A proline, set in a helix with leucine and methionine nearby, marks this site on DNA polymerase III subunit delta from Betaproteobacteria.

Target sequence: MQVRAGELDAQLKKSLLPAYAIHGDEPLLAMEAADAVRGAARRGGFTEREVLEPGRGFDWSEFTHATGSLSLFAAKKIVELRLPTGKPGPQGSAAIAAYCERPSEEQLLLVTLPRLDRTGQGSAWFNALARLGAVVDVWPLDRSRLPAWLGERLARQKQRAPREVLEFLTERVEGNLLAAHQELQKLALLAPEGELALDTVQDAVASVARYDP

The binder is a three-helix miniprotein of 93 residues.

Starting sequence: DEDEEEDRRLQRQFEKYMEYERENFQILEEEYKKLKKSEGGSDDPDSPDFKEFRKKVLEFFREFKGSEKGEIALRYLRRQRERARRLREEEEE

Predicted starting complex, target first:
């Protein structure tokens, strides 16, 4: 199934799927999504974790072993597969697709990868992941969507911002989500809950003059 | 292959850096809670203790951004943004 990054927490509260593919090029959102899946999996009894980072010379029998073996105490485990290029190669494509045909209930497969092109998104192994579990798209936000994103993030920390505050923050971070994340953290610690006044926000974020060239 | 190895290296460093940031943020949250409790549940921004806390918070975020670790995080973000741009251009062809 397809899951938007903003919908992932709700999906995880509803059910834990056998596989998740964190798909895209926004590093903050990708890390948050992977953390959310890992947290839900641990609460679901997946207390062991094995991380695979295929690179030059990676033997895909390691993936088959990781997804086929149980711990001595039959603990459920997260198999985390990191694909930095999104291209597992012929052996990797076959191994992922084969696992998706016969998944283990004792394992959760977490795949992290960059945004694939059209050919990659049409691949058998990627579609097999989407059918077995969820693809979570973690793509860069358009600047036009940043005010709404900031408003939603402020709501998580029990704060509300009028339009003028959202516009101020949007201009200040210039579409950089890491910068936006850090401004939100300052506001969580330095500003009161409830409605934020512009002067309160300006005072809380005053020390970021180093971002201004 | 060299770009792939660089991306893996930068990704791991980015993740370590964000975990460090998260751990320190949690420490600051706990300090805030202790400060609020010691002032009878008040978070008066004009009190000397809250002014000192504010200064500590702002110093942490200044150090994070201006540090070697922060520069690594920014480099990784730039590389991912460039990759997304190249992919979009290839799809338009």
């Amino acid at each position: 199934m397809q899951v938007r990054a903003g919908e992932l927490d709700a999906q995880l509260k509803k059910s834990l799927l056998p596989a998740y593919a964190i798909h895209g090029d926004e590093p903050l959102l990708a890390m948050e999504a992977a953390d959310a899946v890992r947290g839900a999996a641990r609460r679901g009894g997946f207390t062991e974790r094995e991380v695979l980072e295929p690179g030059r010379g990676f033997d895909w029998s390691e993936f088959t072993h990781a997804t086929g073996s149980l711990s001595l105490f039959a603990a459920k485990k997260i198999v985390e597969l990191r694909l930095p290029t999104g291209k597992p190669g012929p052996q990797g494509s076959a191994a992922i697709a084969a696992y998706c045909e016969r998944p283990s209930e004792e394992q959760l497969l977490l795949v992290t990868l960059p945004r694939l092109d059209r050919t990659g998104q049409g691949s058998a192994w990627f579609n097999a992941l989407a059918r077995l579990g969820a693809v979570v798209d973690v793509w860069p936000l358009d600047r036009s969507r940043l005010p709404a994103w900031l408003g939603e993030r402020l709501a998580r920390q029990k704060q509300r911002a009028p339009r003028e505050v959202l516009e101020f923050l949007t201009e200040r971070v210039e579409g950089n989500l890491l910068a936006a994340h850090q401004e939100l953290q300052k506001l969580a610690l330095l500003a009161p809950e409830g409605e934020l006044a512009l002067d309160t926000v300006q005072d809380a974020v005053a020390s970021v003059a180093r971002y201004d060239p | 292959d060299e770009d792939e190895e660089e991306d893996r290296r930068l990704q791991r460093q980015f993740e370590k850096y964000m975990e460090y940031e998260r751990e320190n943020f949690q420490i600051l949250e706990e300090e805030y809670k202790k400060l609020k409790k010691s002032e009878g549940g008040s978070d008066d921004p004009d009190s000397p203790d809250f002014k000192e806390f504010r200064k500590k918070v702002l110093e942490f975020f200044r150090e994070f951004k201006g540090s070697e670790k922060g520069e690594i995080a920014l480099r990784y973000l730039r590389r991912q943004r460039e990759r997304a741009r190249r992919l979009r251009e290839e799809e338009e062809e």

All structures here are computed, and every binding outcome is a prediction drawn from them, not a measurement. Each candidate is compared with the working design, the best one so far.

## Candidate 1: R62→H + K65→E

The R62→H + K65→E variant is predicted to bind about as strongly as the starting design. On binder helix 2, position 62 has no steady partner before or after, and position 65 only grazes target R210 with either charge. Binder L87 loses target D117, and neither change is kept.

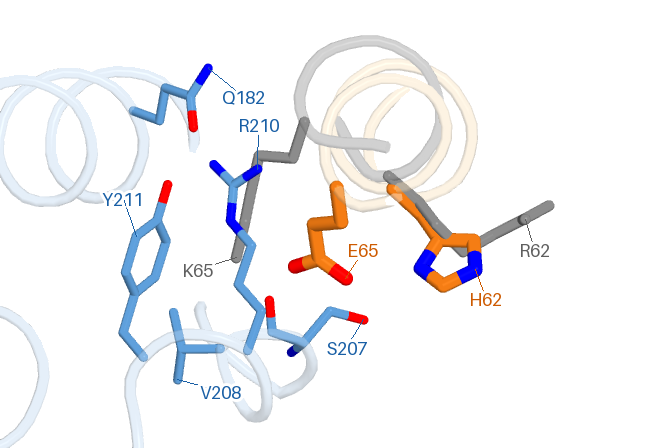
R62→H + K65→E near target R210 and Y211, with old side chains gray, new ones orange and target residues blue. Each close-up shows one of several predicted models, with close polar atoms joined by dashes; only those that persist from model to model count as bonds in the text.

## Candidate 2: R62→H

R62→H alone is predicted to leave the binder about as able to bind. The histidine now rests against target Y211, where arginine had no lasting contact, but this seems to add little. The starting design stays.

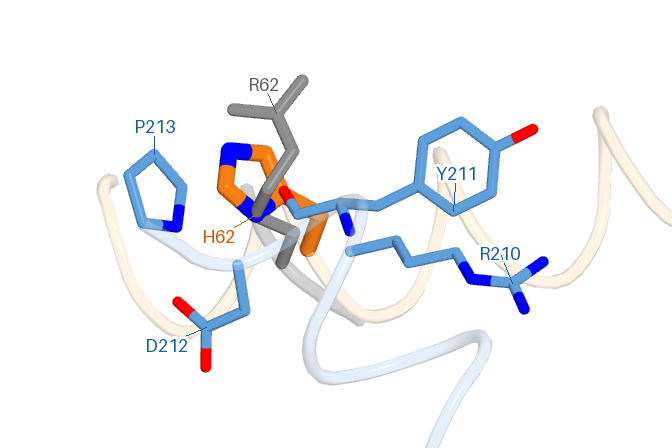
R62→H beside target R210, Y211, D212 and P213.

## Candidate 3: F14→Y

What F14→Y does to predicted binding is weaken it greatly. F14, on binder helix 1, lies against target P27 and M31, while the variant cannot be placed reliably. This nonpolar patch may have no room or hydrogen-bond partner for the added hydroxyl. F14 stays.

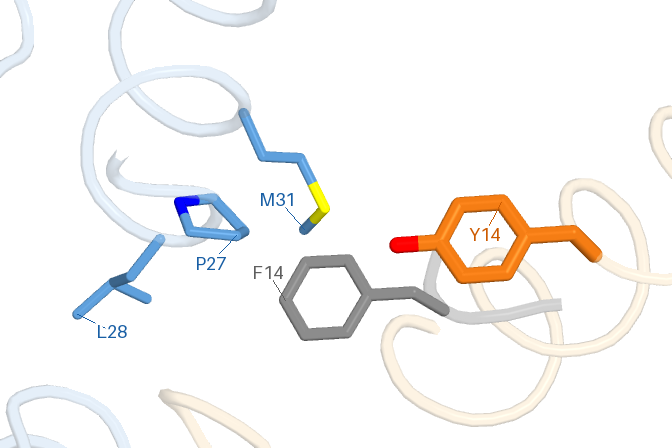
F14→Y laid onto the earlier pose, with target P27, L28 and M31.

## Candidate 4: R54→M + K65→E

With R54→M + K65→E, modelled binding is weaker than in the working design. On binder helix 2, methionine keeps arginine's packing against target L190 but cannot donate its hydrogen bond to the target D203 backbone. Binder E65 gains a salt bridge to target K186, while packing is lost at target M31, L189 and L190 and gained at V208. The missing hydrogen bond is a plausible cause, though not isolated. Both changes are dropped.

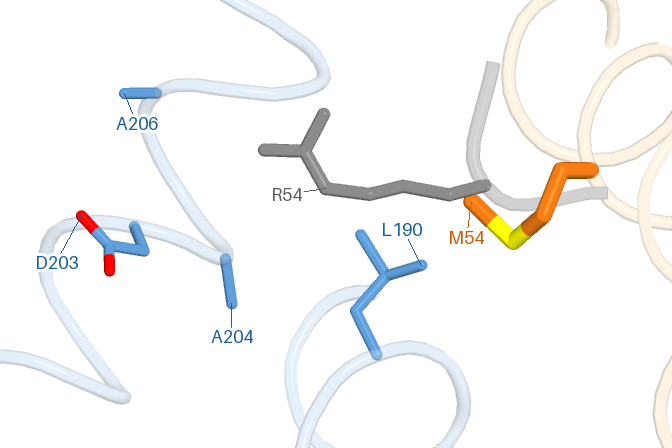
R54→M with target L190, D203 and A204.

## Candidate 5: F64→N

Following F64→N, the target is expected to be bound far worse. The ring of F64, on binder helix 2, covers target Q182, and the variant yields no dependable complex. A small polar amide may fail to replace that surface, or may unsettle the binder's own fold. F64 remains.

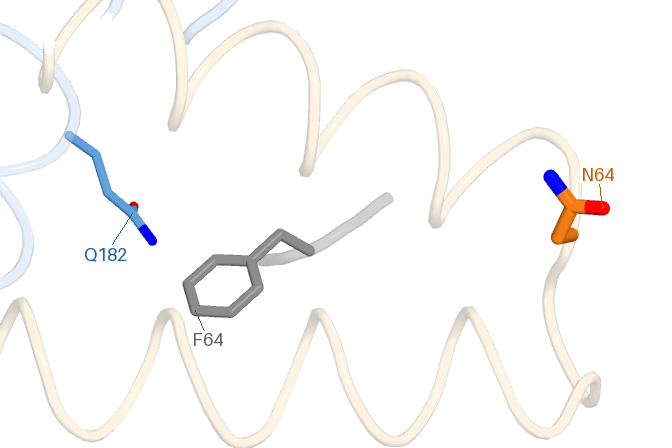
F64→N laid onto the earlier pose, with target Q182.

## Candidate 6: F61→W

The F61→W variant is predicted to bind less strongly. Either ring on binder helix 2 meets target Q182, Q185 and K186, although binder E15 loses its packing against target M31. The local contacts do not explain the decline; perhaps the bulkier indole shifts the fit. The change is discarded.

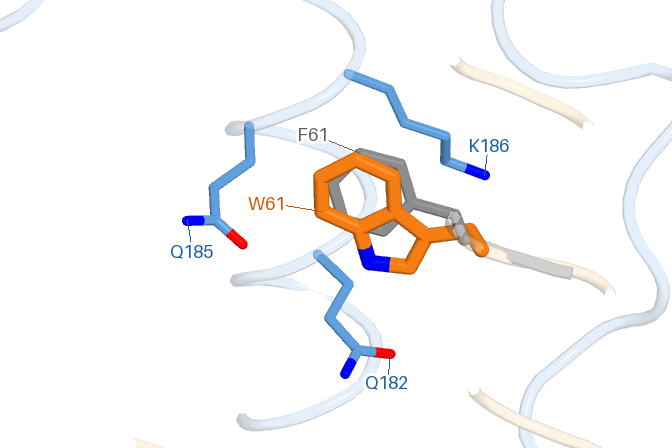
F61→W against target Q182, Q185 and K186.

## Candidate 7: L77→V

L77→V is predicted to leave the binder better able to bind. On binder helix 3, both side chains touch target P27 and L178, so no new partner explains the gain. The shorter valine may sit more comfortably against this nonpolar pair. V77 enters the working design.

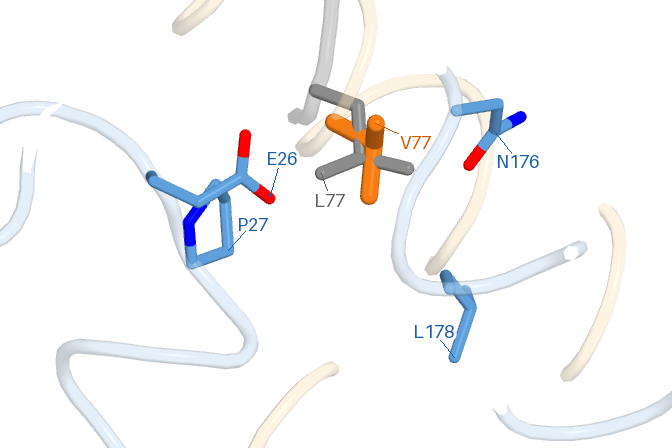
L77→V with target E26, P27, N176 and L178.

## Candidate 8: E59→K + A84→H

The computed effect of E59→K + A84→H is to strengthen binding. Position 59, on binder helix 2, has no steady target contact either way. On helix 3, alanine meets target D25 and P140, whereas histidine also reaches W139 and R115, hydrogen-bonding to the latter. Binder E91 adds a backbone hydrogen bond with target R118. A ring that both packs and hydrogen-bonds could suit this mixed surface, but the two changes are not tested apart. Both carry forward.

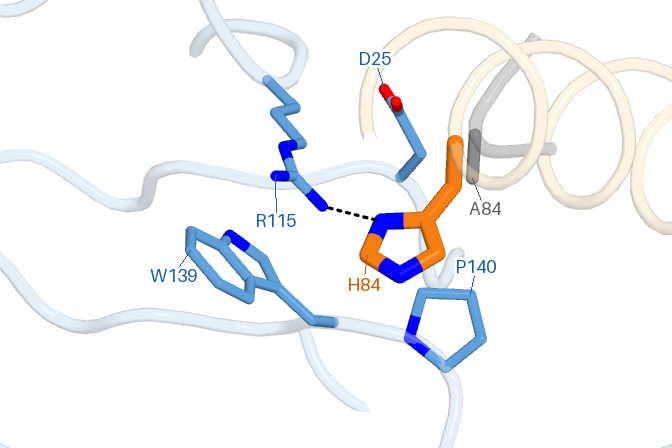
A84→H among target D25, R115, W139 and P140.

## Candidate 9: R88→E + E91→D

In the R88→E + E91→D variant, predicted binding is about as strong as in the working design. Reversing the charge at 88, on binder helix 3, trades a salt bridge with target D142 for one with R115. Binder D91 preserves the links to target R115 and R118. The exchange appears even and is not adopted.

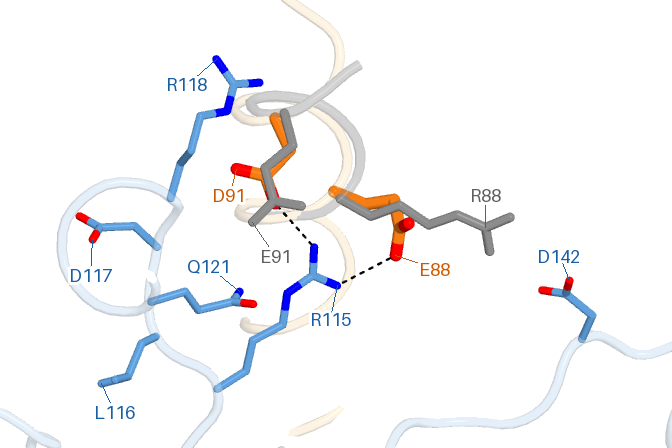
R88→E + E91→D near target R115, R118 and D142.

## Candidate 10: Q80→R + H84→S

Following Q80→R + H84→S, the target is expected to be bound about as well. On binder helix 3, R80 adds a salt bridge to target D25, while S84 retains only target P140. Binder R88 also comes near the like-charged target R115. Gains and losses may cancel, and the working design stands.

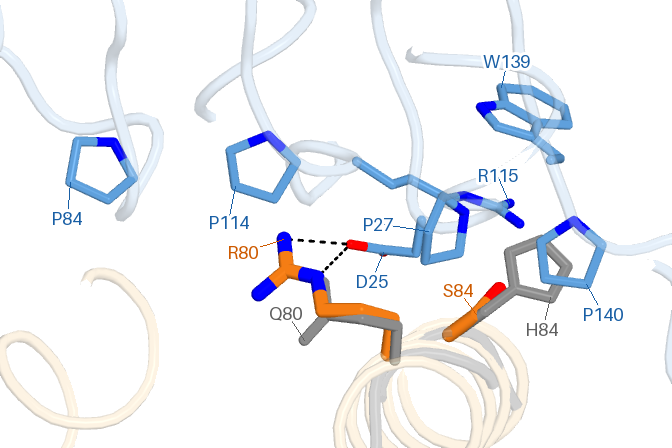
Q80→R + H84→S with target D25, P27, R115, W139 and P140.

## Candidate 11: D1→E + F61→L

The D1→E + F61→L variant is expected to bind far less strongly. Beforehand, D1 at the binder's tip only brushes target R56, while F61 lies across target Q182, Q185 and K186; afterward, no trustworthy arrangement emerges. Losing the broad aromatic face is the likelier cause, though the pairing prevents certainty. Neither change is kept.

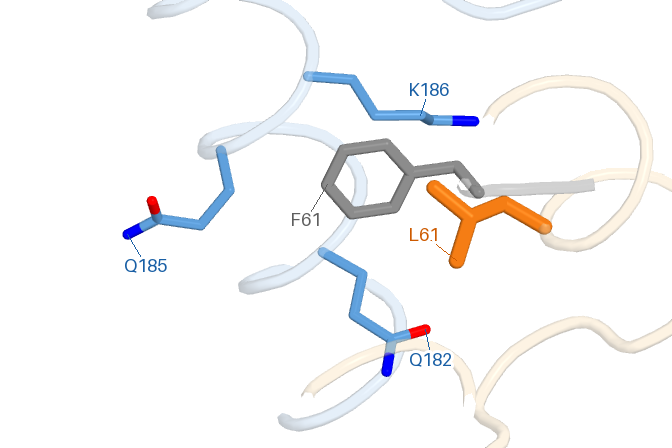
F61→L with target Q182, Q185 and K186.

## Candidate 12: L74→F + L87→V

L74→F + L87→V is predicted to make the binder better able to bind. On binder helix 3, L74 skims target N176 and L178, whereas phenylalanine packs against both, plus A179, Q182 and Y211. Binder V87 keeps target R115 and D117. Among other shifts, binder F14 gains target L28 and binder Y17 loses target L178. The ring may fill spare room, but credit belongs to the pair, and both carry forward.

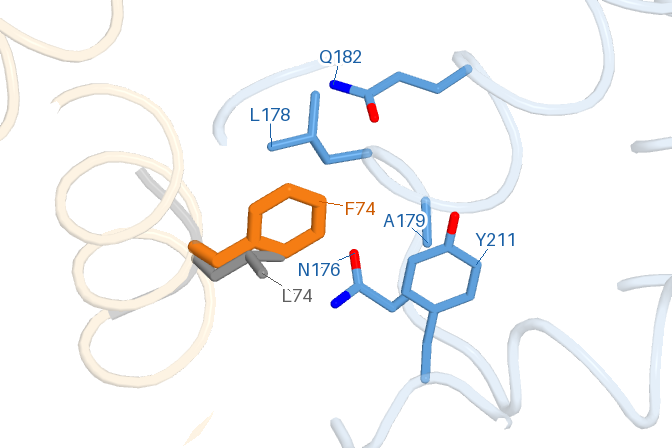
L74→F among target N176, L178, A179, Q182 and Y211.

## Candidate 13: Y32→K

What Y32→K does to modelled binding is leave it much as it is. On binder helix 1, tyrosine hardly reaches target L189, while lysine lies against it and hydrogen-bonds to the backbone of A188 and L189. Binder F50 and F53 also gain target L190. These extra contacts bring no evident benefit, and Y32 stays.

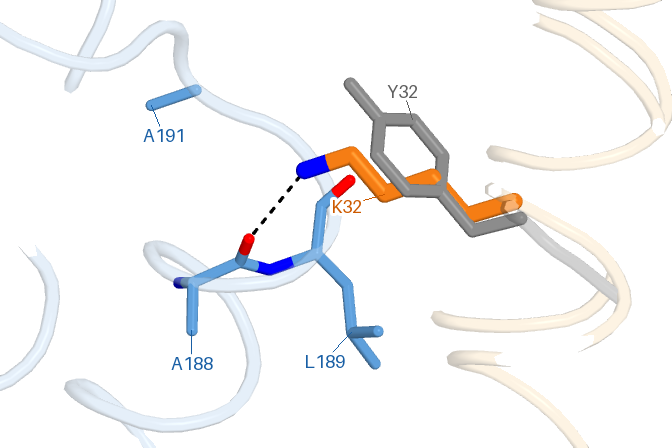
Y32→K beside target A188, L189 and A191.

## Candidate 14: R12→P + R54→M

With R12→P + R54→M, predicted binding is far weaker than in the working design. Binder R12 normally pairs with target E53, and binder R54 holds target L190 and D203, but the variant has no reliable placement. Proline removes a charge and may disrupt helix 1. R54→M also appears in candidate 4, likewise predicted to be weaker, so both changes could contribute. Both are dropped.

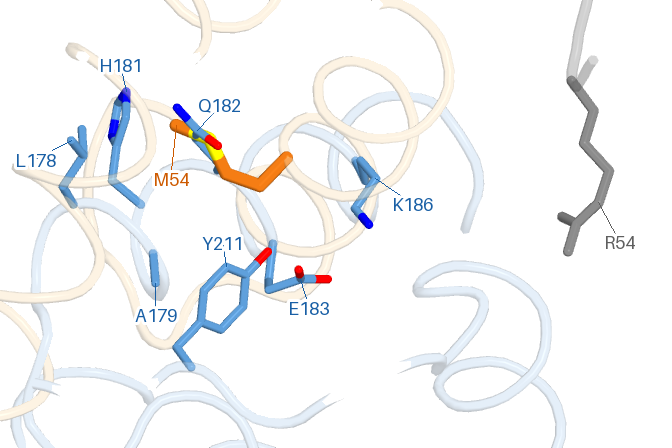
R54→M laid onto the earlier pose, with target residues including L178, Q182 and K186.

## Candidate 15: E4→T + F74→R

Following E4→T + F74→R, the target is expected to be bound about as well. Position 4, on binder helix 1, moves from target T85 to P84. R74 merely grazes target L178, giving up the ring's broad packing, and binder F64 loses target Q182. New polar links, from binder R8 to target E53 and binder E21 to target Q182, may compensate. The working design is unchanged.

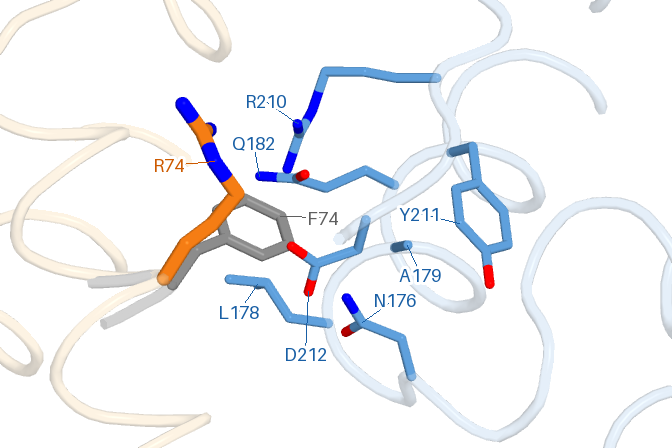
F74→R near target N176, L178, Q182 and Y211.

## Candidate 16: Q80→N + R83→K

The Q80→N + R83→K variant is predicted to bind about as strongly. On binder helix 3, N80 still meets target D25 and P27, but K83 gives up arginine's salt bridge to D25 and its hold on target P114 and R115. Binder L58 gains target S207. The contacts do not readily explain this tolerance, and neither change is adopted.

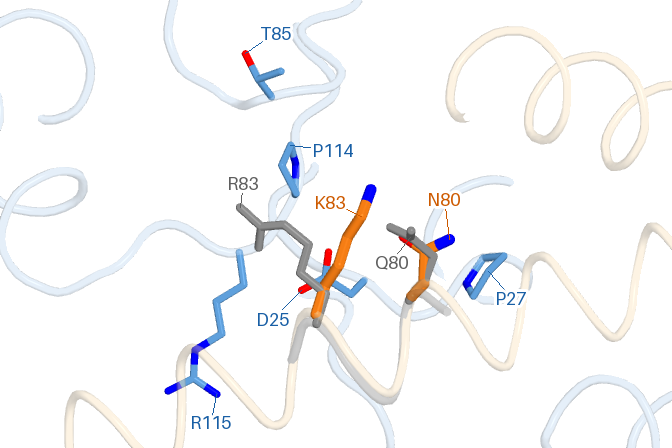
Q80→N + R83→K with target D25, P27, P114 and R115.

## Candidate 17: Q80→E + R81→N

Q80→E + R81→N is predicted to leave the binder about as able to bind. On binder helix 3, E80 keeps its packing but brings a negative charge near target D25. N81 settles against target P140, which arginine only brushed, and binder F25 gains target A188. Packing may offset repulsion; neither change is kept.

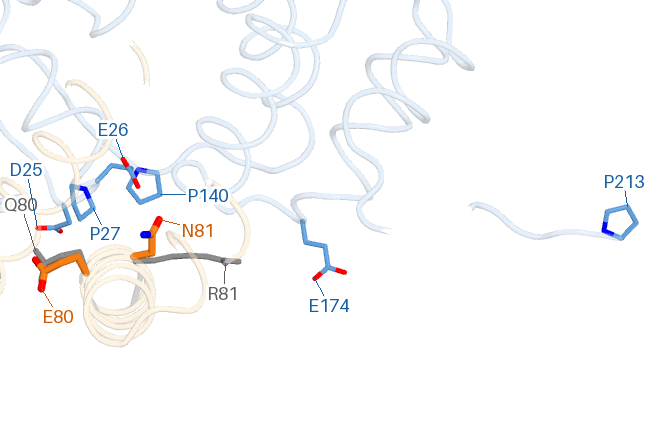
Q80→E + R81→N near target D25, P27, P140 and E174.

## Candidate 18: E5→W + Q80→R

The computed effect of E5→W + Q80→R is to leave binding roughly as it is. On binder helix 1, tryptophan forfeits the salt bridge to target R56 and finds no steady partner. Binder R80 gains a salt bridge to target D25 and a hydrogen bond to the G24 backbone, possibly balancing that loss. The working design stands.

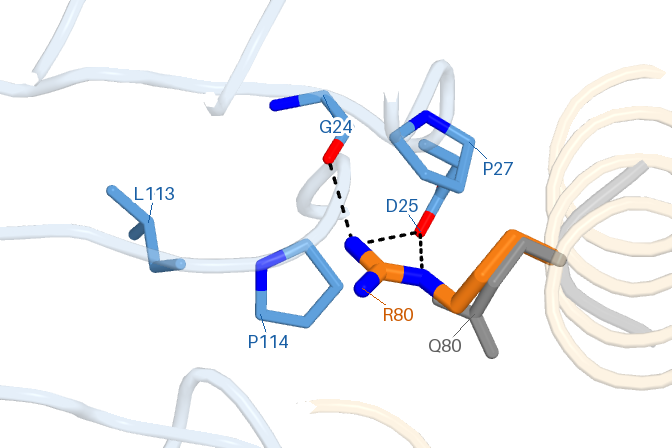
Q80→R with target G24, D25 and P27.

## The final design

The best design is candidate 12, which carries E59→K + L74→F + L77→V + A84→H + L87→V and is predicted to bind far better than the start.

Final sequence: DEDEEEDRRLQRQFEKYMEYERENFQILEEEYKKLKKSEGGSDDPDSPDFKEFRKKVLKFFREFKGSEKGEIAFRYVRRQRERHRRVREEEEE

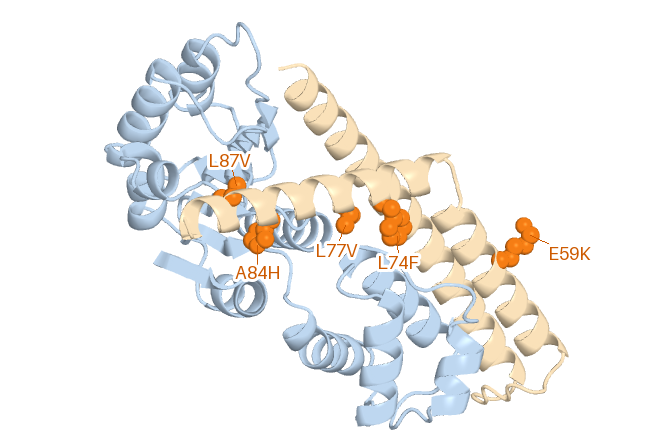
The whole final complex, with the target pale blue, the binder pale orange and side chains that differ from the start as orange spheres.

The predictions favor well-fitted nonpolar side chains over target P27, M31 and L178, especially binder F14 and the compact V77, the only gain traced to a single change. They also favor phenylalanine at binder 61 and 64, against the target helix bearing Q182, Q185 and K186. Binder F25, L28, V57 and L58 cover target L189 and L190, though none is varied.

Binder F74 and H84 broaden the interface, but each arrives with a second change and can be replaced in another pairing at little predicted cost. Arginine seems worth keeping at binder 12 and 54, for target E53 and the D203 backbone, again on paired evidence. Binder positions 80, 83, 88 and 91 accept other polar residues, and a new salt bridge is no guarantee of better predicted binding.

The predictions argue against a hydroxyl at binder 14, tryptophan at 61 and asparagine at 64, and, less certainly, against leucine at 61, methionine at 54 and proline within helix 1.